# Reading a minibinder interface on a DUF5678 protein

The target is a DUF5678 domain-containing protein from Chloroflexota, possibly a single domain of it, and the binder is a 72-residue minibinder.

Target sequence: MGLQKIQAETVITLQTDLTQDLKKLAACQRVPPDEIVTIALRRYMRQLQEQKIQKEAKSFRAMHTELVKQYQGQVVAIHEGQVVDHDEDFTALHRRVRKRFGHTAVLLRRVGPDPERVLTFRSPRFERGGA

Starting design: MSKKETIEVFEVDLPKEVSKKLVKKVFGVEDGEARVYVEVNRENGKVKEVVMHIYLYDEDDNPSSVETIRLL

Backbone model:
Amino acid sequence: MGLQKIQAETVITLQTDLTQDLKKLAACQRVPPDEIVTIALRRYMRQLQEQKIQKEAKSFRAMHTELVKQYQGQVVAIHEGQVVDHDEDFTALHRRVRKRFGHTAVLLRRVGPDPERVLTFRSPRFERGGA
Amino acid sequence: MSKKETIEVFEVDLPKEVSKKLVKKVFGVEDGEARVYVEVNRENGKVKEVVMHIYLYDEDDNPSSVETIRLL
């Protein structure tokens, strides 16, 4: 007995011209069409998750002054621009966040004195940065 | 006058041993995988900013953190 699926098979309808192009590509690469779709979809979903993490990181930077007052040295979990959990232990926090949010991307970031690391090893302090 | 802004993103190919060292060094954890991107932002053809994003990925291939380092 393999891994038991809990949910039913999902059916998705593609445009006819896309289906034809997919079949040609699959034949060319000697790969089943559904594998091509799976790979492309996983890649797109990863991009969306990274975009969400970047958005949460922007929120982290915007509220960093308040985070330091309250959570310095701790790890915070940020979801939809809010601190939803925190812990001194990254692994413990990660486990709780994964249980609560599943595969939804939630930013886990330790609150240090600076919100963004800047390399200064060979440049003046005023070297250009974002706003 | 209109601004022309462009963003280029490059993925850095990391050996596994470097990835593990980055995870520990940057995030302070023993497990996971680092994925590193360099972003070059230009305004009117001139480089305005270069940043490096170090993502932490968990064992389920989900990003769980990012650290940003400004290079320029």

All structures and binding changes described here are computed, not measured.

The starting binder lays its fourth strand alongside a target strand, with backbone hydrogen bonding between its Ser64 and the target's Leu108. Binder residues Tyr37, Tyr55, Tyr57, Pro63 and Val66 cover a target helix bearing Arg46, Gln49, Glu50, Ile53 and Gln54. On another target helix, Phe90 meets the binder's Val29 and Leu56, while His94 and Arg98 meet its Asp58.

Each candidate makes substitutions in the binder and is compared with the running best, initially the starting design.

## 1. E59L+N62I

How does E59L+N62I rate as a modification to binding?

Prediction: Beneficial, most likely, and it becomes the running best. Loop residue 62 trades hydrogen bonds with the target's Gln49 and His103 for packing against His103 and Ala105. Glu59 only grazes target His94, and Leu59 has no lasting contact. The nonpolar packing may help, but neither substitution is tested alone.

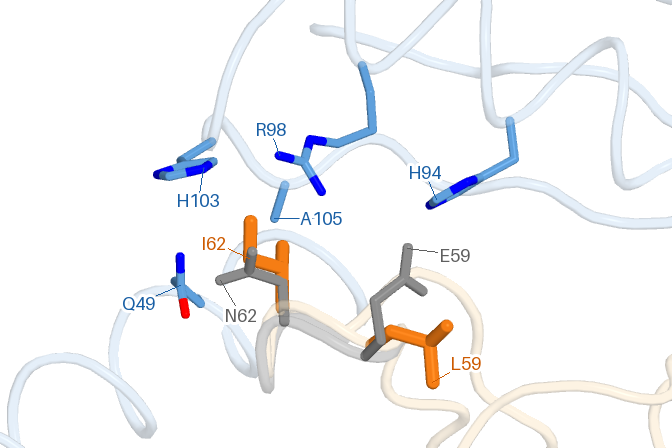
N62I and E59L near target Gln49, His94, His103 and Ala105, with old side chains gray, new ones orange and target residues blue. The close-ups each come from a single predicted structure, whose polar contacts are dashed; a bond that most other predictions lack is treated as absent in the text.

## 2. D60A+V66E

Does D60A+V66E show enhanced affinity over the running best?

Prediction: No, diminished. Ala60 drops the loop's salt bridge to target Arg98. On strand 4, Glu66 bonds to target Arg109 but abandons valine's packing on Ile53 and Gln54, and binder His53 loses its hydrogen bond to Gln54. The new charge pair apparently cannot cover these losses.

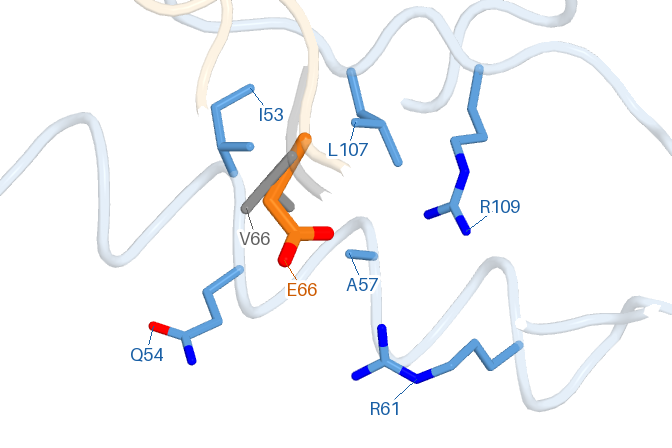
V66E with target Ile53, Gln54 and Arg109.

## 3. D58N+I69F

What is the consequence of D58N+I69F for target engagement?

Prediction: Probably no change, so the running best stays. Asn58 holds target His94 as aspartate does, without the salt bridge to Arg98. Phe69, like isoleucine, rests on target Leu119. Binder Asp61 also loses its bridge to Arg46, suggesting that these loop charge pairs are dispensable here.

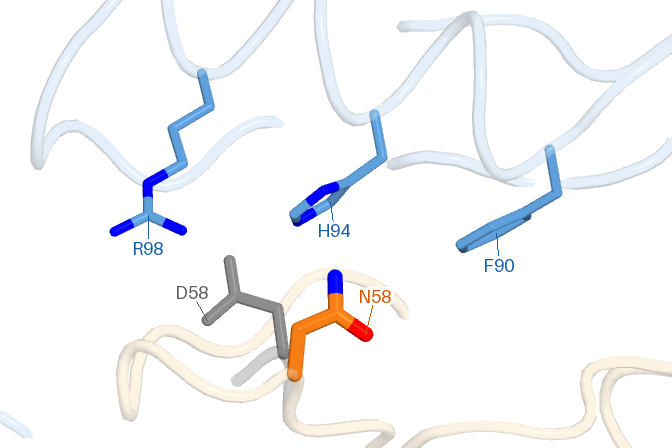
D58N with target Phe90, His94 and Arg98.

## 4. F27Y+V66T

If we make F27Y+V66T, do we lose affinity?

Prediction: Yes, it falls sharply. In the binder's helix, Phe27 skims target Arg117, whereas Tyr27 lies against Phe90. Thr66 keeps target Ile53 but lets go of Gln54. A hydroxyl may be unwelcome in valine's nonpolar site, though Tyr27 could also be responsible.

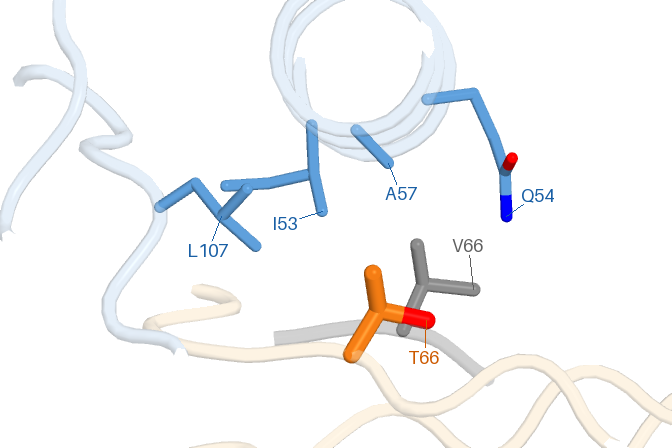
V66T with target Ile53, Gln54 and Ala57.

## 5. S64L+E67R

How does S64L+E67R rate for binding?

Prediction: Beneficial, most likely, and both substitutions carry forward. Leu64 retains the backbone pairing with target Leu108 and adds packing on Phe90 and His94, plausibly filling space that serine leaves open. Arg67 replaces glutamate's salt bridge to target Arg109 with one to Glu116, while lying against the like-charged Arg109.

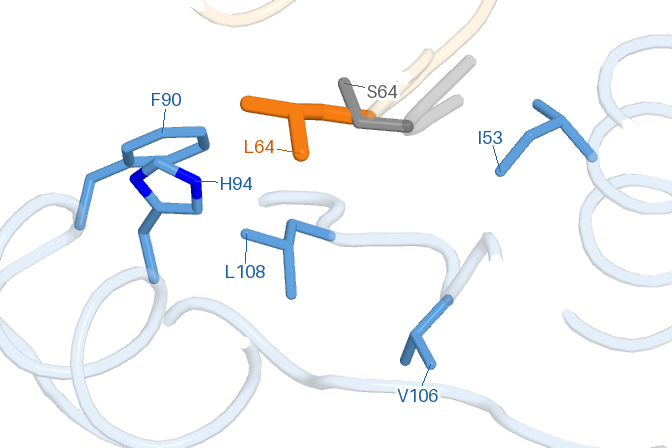
S64L with target Phe90, His94 and Leu108.

## 6. K48H+P63K

Does K48H+P63K bind more tightly than the running best?

Prediction: No, far more weakly. Binder position 48 has no stable target contact either way. Pro63 sits against target Gln49 and Ile53; lysine keeps both, adding hydrogen bonds and a salt bridge to Glu50. However, binder Arg35 and Tyr57 lose packing on that helix. Proline's rigidity may matter more than extra contacts.

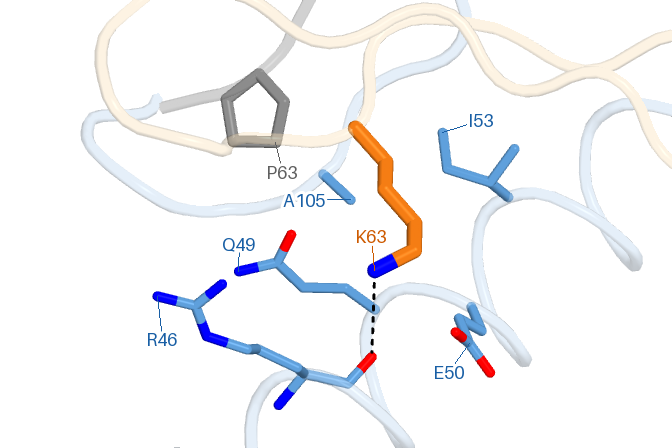
P63K with target Arg46, Gln49, Glu50 and Ile53.

## 7. K48L+L64I

What does K48L+L64I do to target engagement?

Prediction: Probably little, and it is not adopted. Binder position 48 again makes no lasting contact. Ile64 reproduces leucine's packing on target Phe90 and His94 and its backbone pairing with Leu108, so either branched hydrophobic side chain seems to fit.

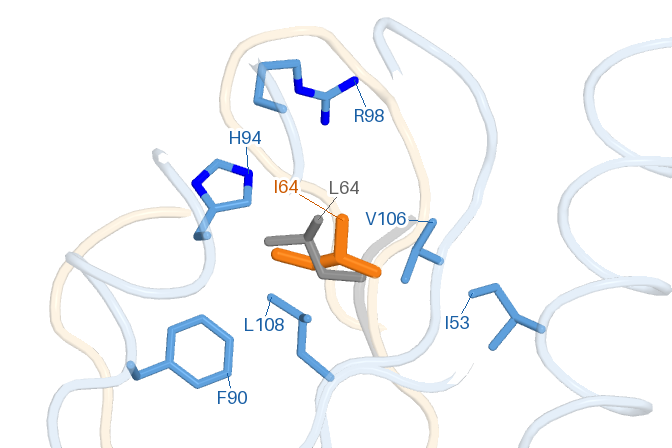
L64I with target Phe90, His94 and Leu108.

## 8. L64G+V66M

If we make L64G+V66M, does affinity drop?

Prediction: Yes, steeply. Gly64 still pairs with target Leu108 but has no side chain to offer Phe90 and His94. The longer Met66 reaches beyond target Ile53 and Gln54 to Ala57, and the binder shifts. Emptying one site and crowding the other could both contribute.

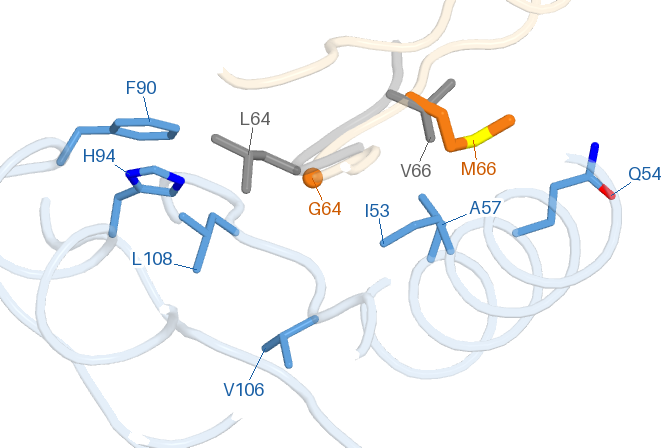
L64G and V66M with target Ile53, Ala57, Phe90 and His94.

## 9. I62Y+P63T

How does I62Y+P63T rate as a change to binding?

Prediction: Very harmful, most likely. Tyr62 extends from target His103 to Met45 and Gln49, while Thr63 gives up proline's hold on Gln49 and Ile53 and merely brushes Val106. The binder moves, and its Tyr37, Tyr55 and Leu56 lose packing. Reshaping this loop seems to unsettle the wider interface.

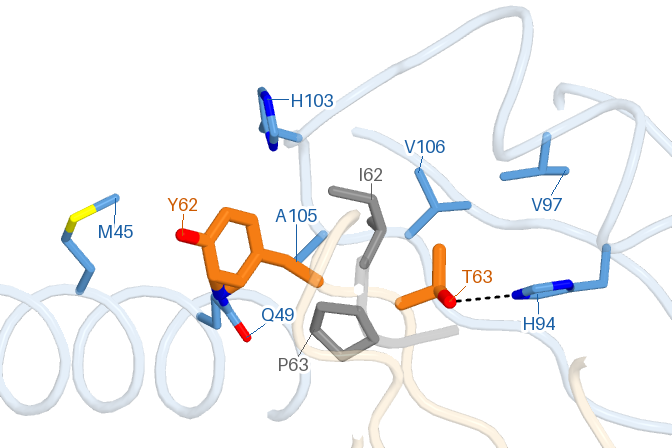
I62Y and P63T with target Met45, Gln49, His103 and Val106.

## 10. E43K+E49L

Does E43K+E49L improve affinity over the running best?

Prediction: No, it is greatly diminished. Neither strand position holds the target before or after, yet the binder repositions and its Tyr37 loses the hydrogen bond to target Glu50. Direct contacts do not explain this. Replacing both glutamates makes the binder more positive, which may disfavor an arginine-rich target surface.

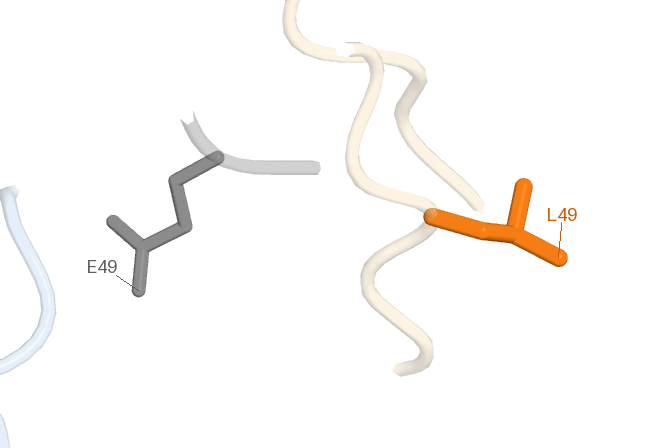
E49L, with the old binder overlaid on the new pose and no target residue near enough to draw.

## 11. E49V+S65V

What follows from E49V+S65V for target engagement?

Prediction: Probably much weaker engagement. Binder position 49 remains out of contact. Val65 leans on target Arg109 but cannot make serine's hydrogen bond to the Leu108 backbone. Further away, binder Val29 leaves Phe90 and Tyr37 loses its bond to Glu50. With Glu49 replaced again, an indirect role for it is possible.

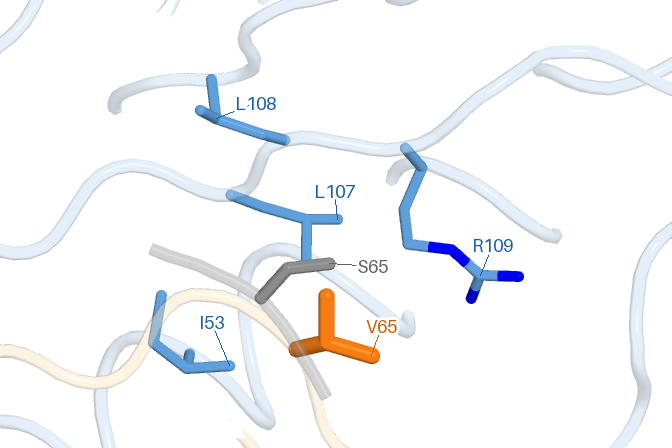
S65V with target Leu107, Leu108 and Arg109.

## 12. R35M+P63Y

If we make R35M+P63Y, do we lose affinity?

Prediction: Yes, heavily. Met35 removes a like-charge pairing with target Arg46, but also the packing against it. Tyr63 hydrogen-bonds to target Gln49 and Glu50 while surrendering Ile53. As with Lys63, new polar contacts appear to be poor compensation for proline.

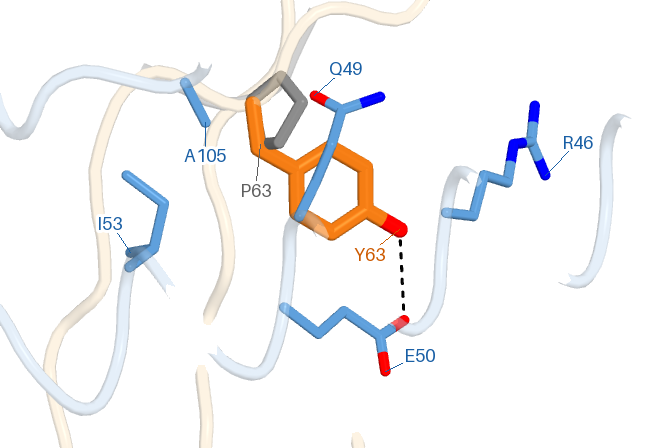
P63Y with target Gln49, Glu50 and Ile53.

## 13. L56S+R67K

How does L56S+R67K rate for binding?

Prediction: Neutral, most likely, leaving the running best in place. Ser56 loses leucine's contact with target Phe90, and Lys67 stays against Arg109 without bridging to Glu116. Neither lost contact looks essential, although added packing by binder Ile62 and Leu64 may compensate.

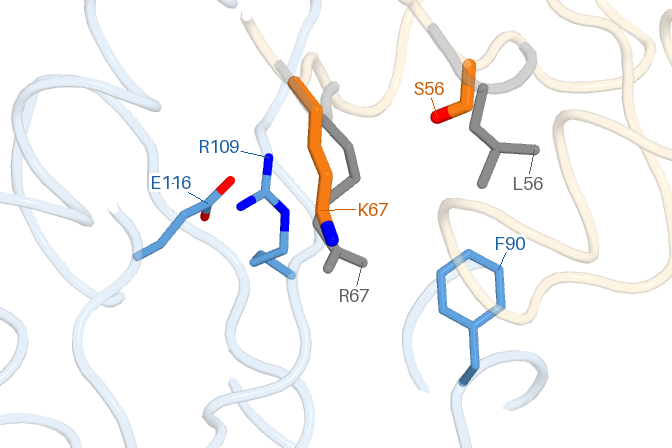
R67K and L56S with target Phe90, Arg109 and Glu116.

## 14. R35Y+D58N

Is affinity enhanced in the R35Y+D58N variant?

Prediction: No, diminished. Tyr35 hardly reaches target Arg46, against which arginine packs. Asn58 keeps target His94, but it and binder Asp60 both lose their bridges to Arg98. Since D58N is tolerated in candidate 3, suspicion leans toward Tyr35, though the background differs.

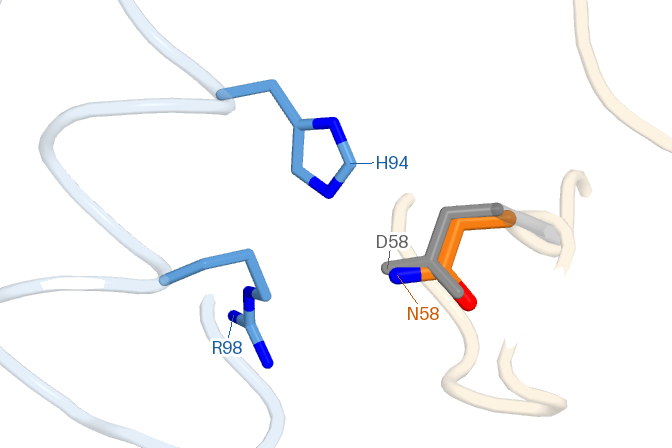
D58N with target His94 and Arg98.

## 15. I62N+T68M

How does I62N+T68M affect target engagement?

Prediction: Probably no change, and it is not kept. Asn62 hydrogen-bonds to target His103 instead of packing on it, and touches Arg98, which binder Asp60 releases. On strand 4, Met68 replaces threonine's glancing contacts with a backbone hydrogen bond to target Glu116. Restoring asparagine without a net cost cautions against crediting Ile62 alone for candidate 1.

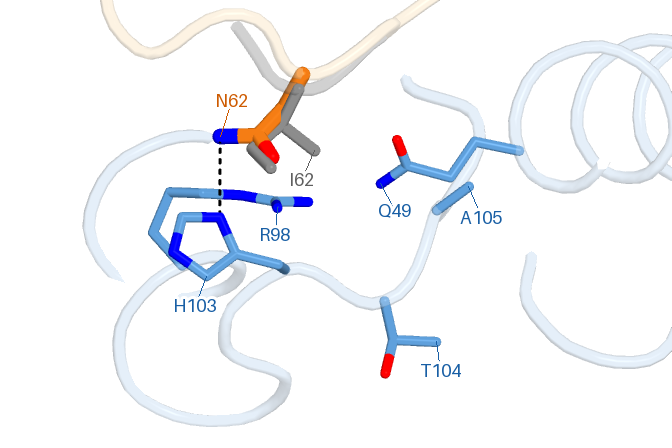
I62N with target Gln49, Arg98 and His103.

## 16. S65D+R67H

If we make S65D+R67H, does affinity fall?

Prediction: No, we gain affinity, and this becomes the running best. Asp65 exchanges serine's hydrogen bond to the Leu108 backbone for salt bridges with target Arg109 and Arg117. His67 leaves Arg109 and Glu116, hydrogen-bonding to Arg117 and packing on it and Leu119. Binder Val26 and Phe27 also engage Arg117, although Tyr55 loses some packing. Together the substitutions seem to suit this positive patch better.

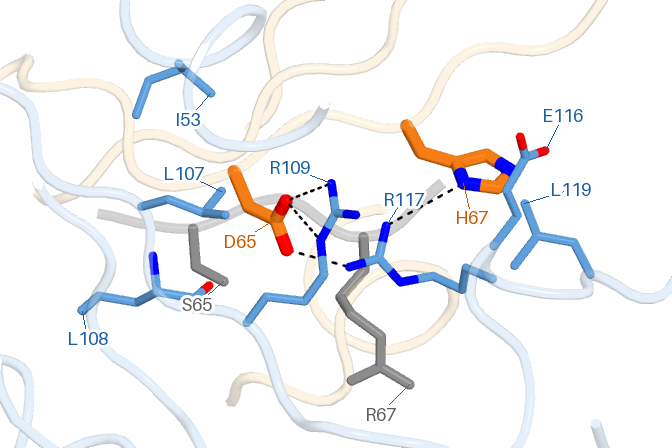
S65D and R67H with target Arg109, Glu116, Arg117 and Leu119.

## 17. D60G+I62T

How does D60G+I62T rate as a modification to binding?

Prediction: Neutral, most likely, so it is set aside. Asp60 by now only grazes target Arg98, leaving glycine little to lose. Thr62 keeps target His103 but not Arg98 or Ala105. These loop positions appear forgiving of smaller side chains.

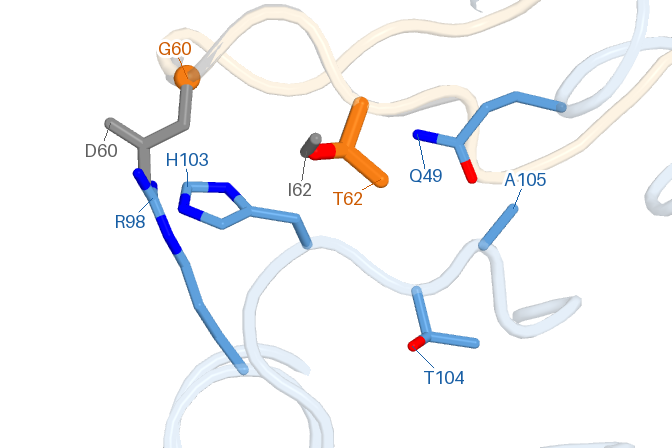
I62T and D60G with target Arg98, His103 and Ala105.

## 18. L56I+V66A

Does L56I+V66A show higher affinity than the running best?

Prediction: No, lower. Ile56 loses target Phe90, while Ala66 retains valine's partners, Ile53, Gln54 and Arg109. The binder's helix also releases Arg117. Because Ser56 is tolerated earlier, a looser fit from the smaller alanine is a plausible but unproven cause.

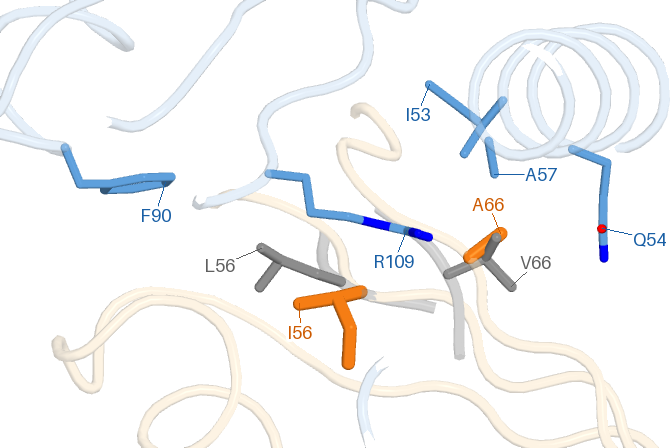
V66A and L56I with target Ile53, Gln54 and Phe90.

## 19. P63Q+L64M

What is the consequence of P63Q+L64M for target engagement?

Prediction: Probably weaker engagement. Met64 preserves leucine's contacts with target Phe90, His94 and Leu108. Gln63 keeps Gln49 and Ile53 and adds Glu50, but binder Tyr37 and Tyr57 lose packing on Glu50. Replacing proline may again be disturbing its neighbors.

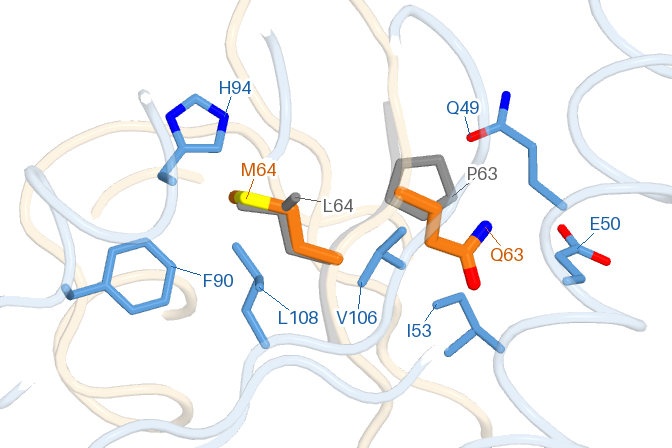
L64M and P63Q with target Gln49, Glu50, Phe90 and His94.

## What this target wants

The best design is candidate 16, carrying E59L+N62I+S64L+S65D+E67H relative to the start. It is predicted to bind far better, with a confidently modelled interface.

Final design: MSKKETIEVFEVDLPKEVSKKLVKKVFGVEDGEARVYVEVNRENGKVKEVVMHIYLYDLDDIPLDVHTIRLL

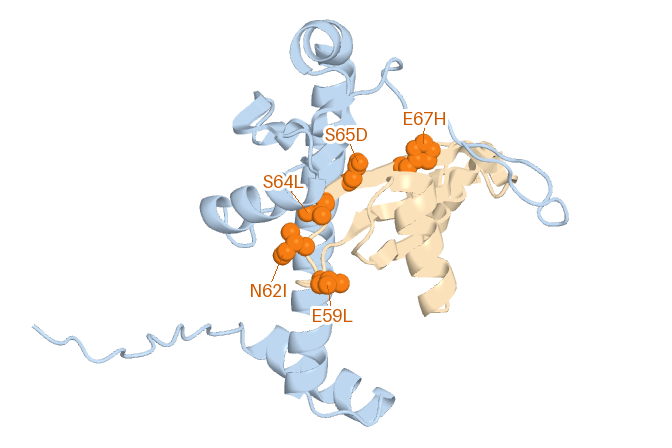
The final complex, with the target pale blue, the binder pale orange and side chains that differ from the start as orange spheres.

Since substitutions come in pairs, individual preferences are inferences. The predictions favor a binder strand paired with target Leu108, with leucine or isoleucine at position 64 against Phe90 and His94. They favor Asp65 and His67 together facing target Arg109, Arg117 and Leu119, and compact, nonpolar Val66 against Ile53 and Gln54.

Just before that strand, they favor rigid Pro63 on target Gln49 and Ile53. Binder Tyr37, Tyr55 and Tyr57 supply aromatic packing and hydrogen bonds around target Glu50 and Gln54, and several weaker candidates disturb them. Binder positions 56, 58, 60 and 62 allow some variation, and the loop's salt bridges to Arg98 look less important.

The predictions argue against replacing binder Pro63 or Val66, or stripping the side chain from position 64. They also counsel caution with Arg35, despite its like-charged neighbor, and with Glu49, despite its lack of target contacts. Throughout, they favor substitutions that preserve the surrounding fit over those that add a contact at its expense.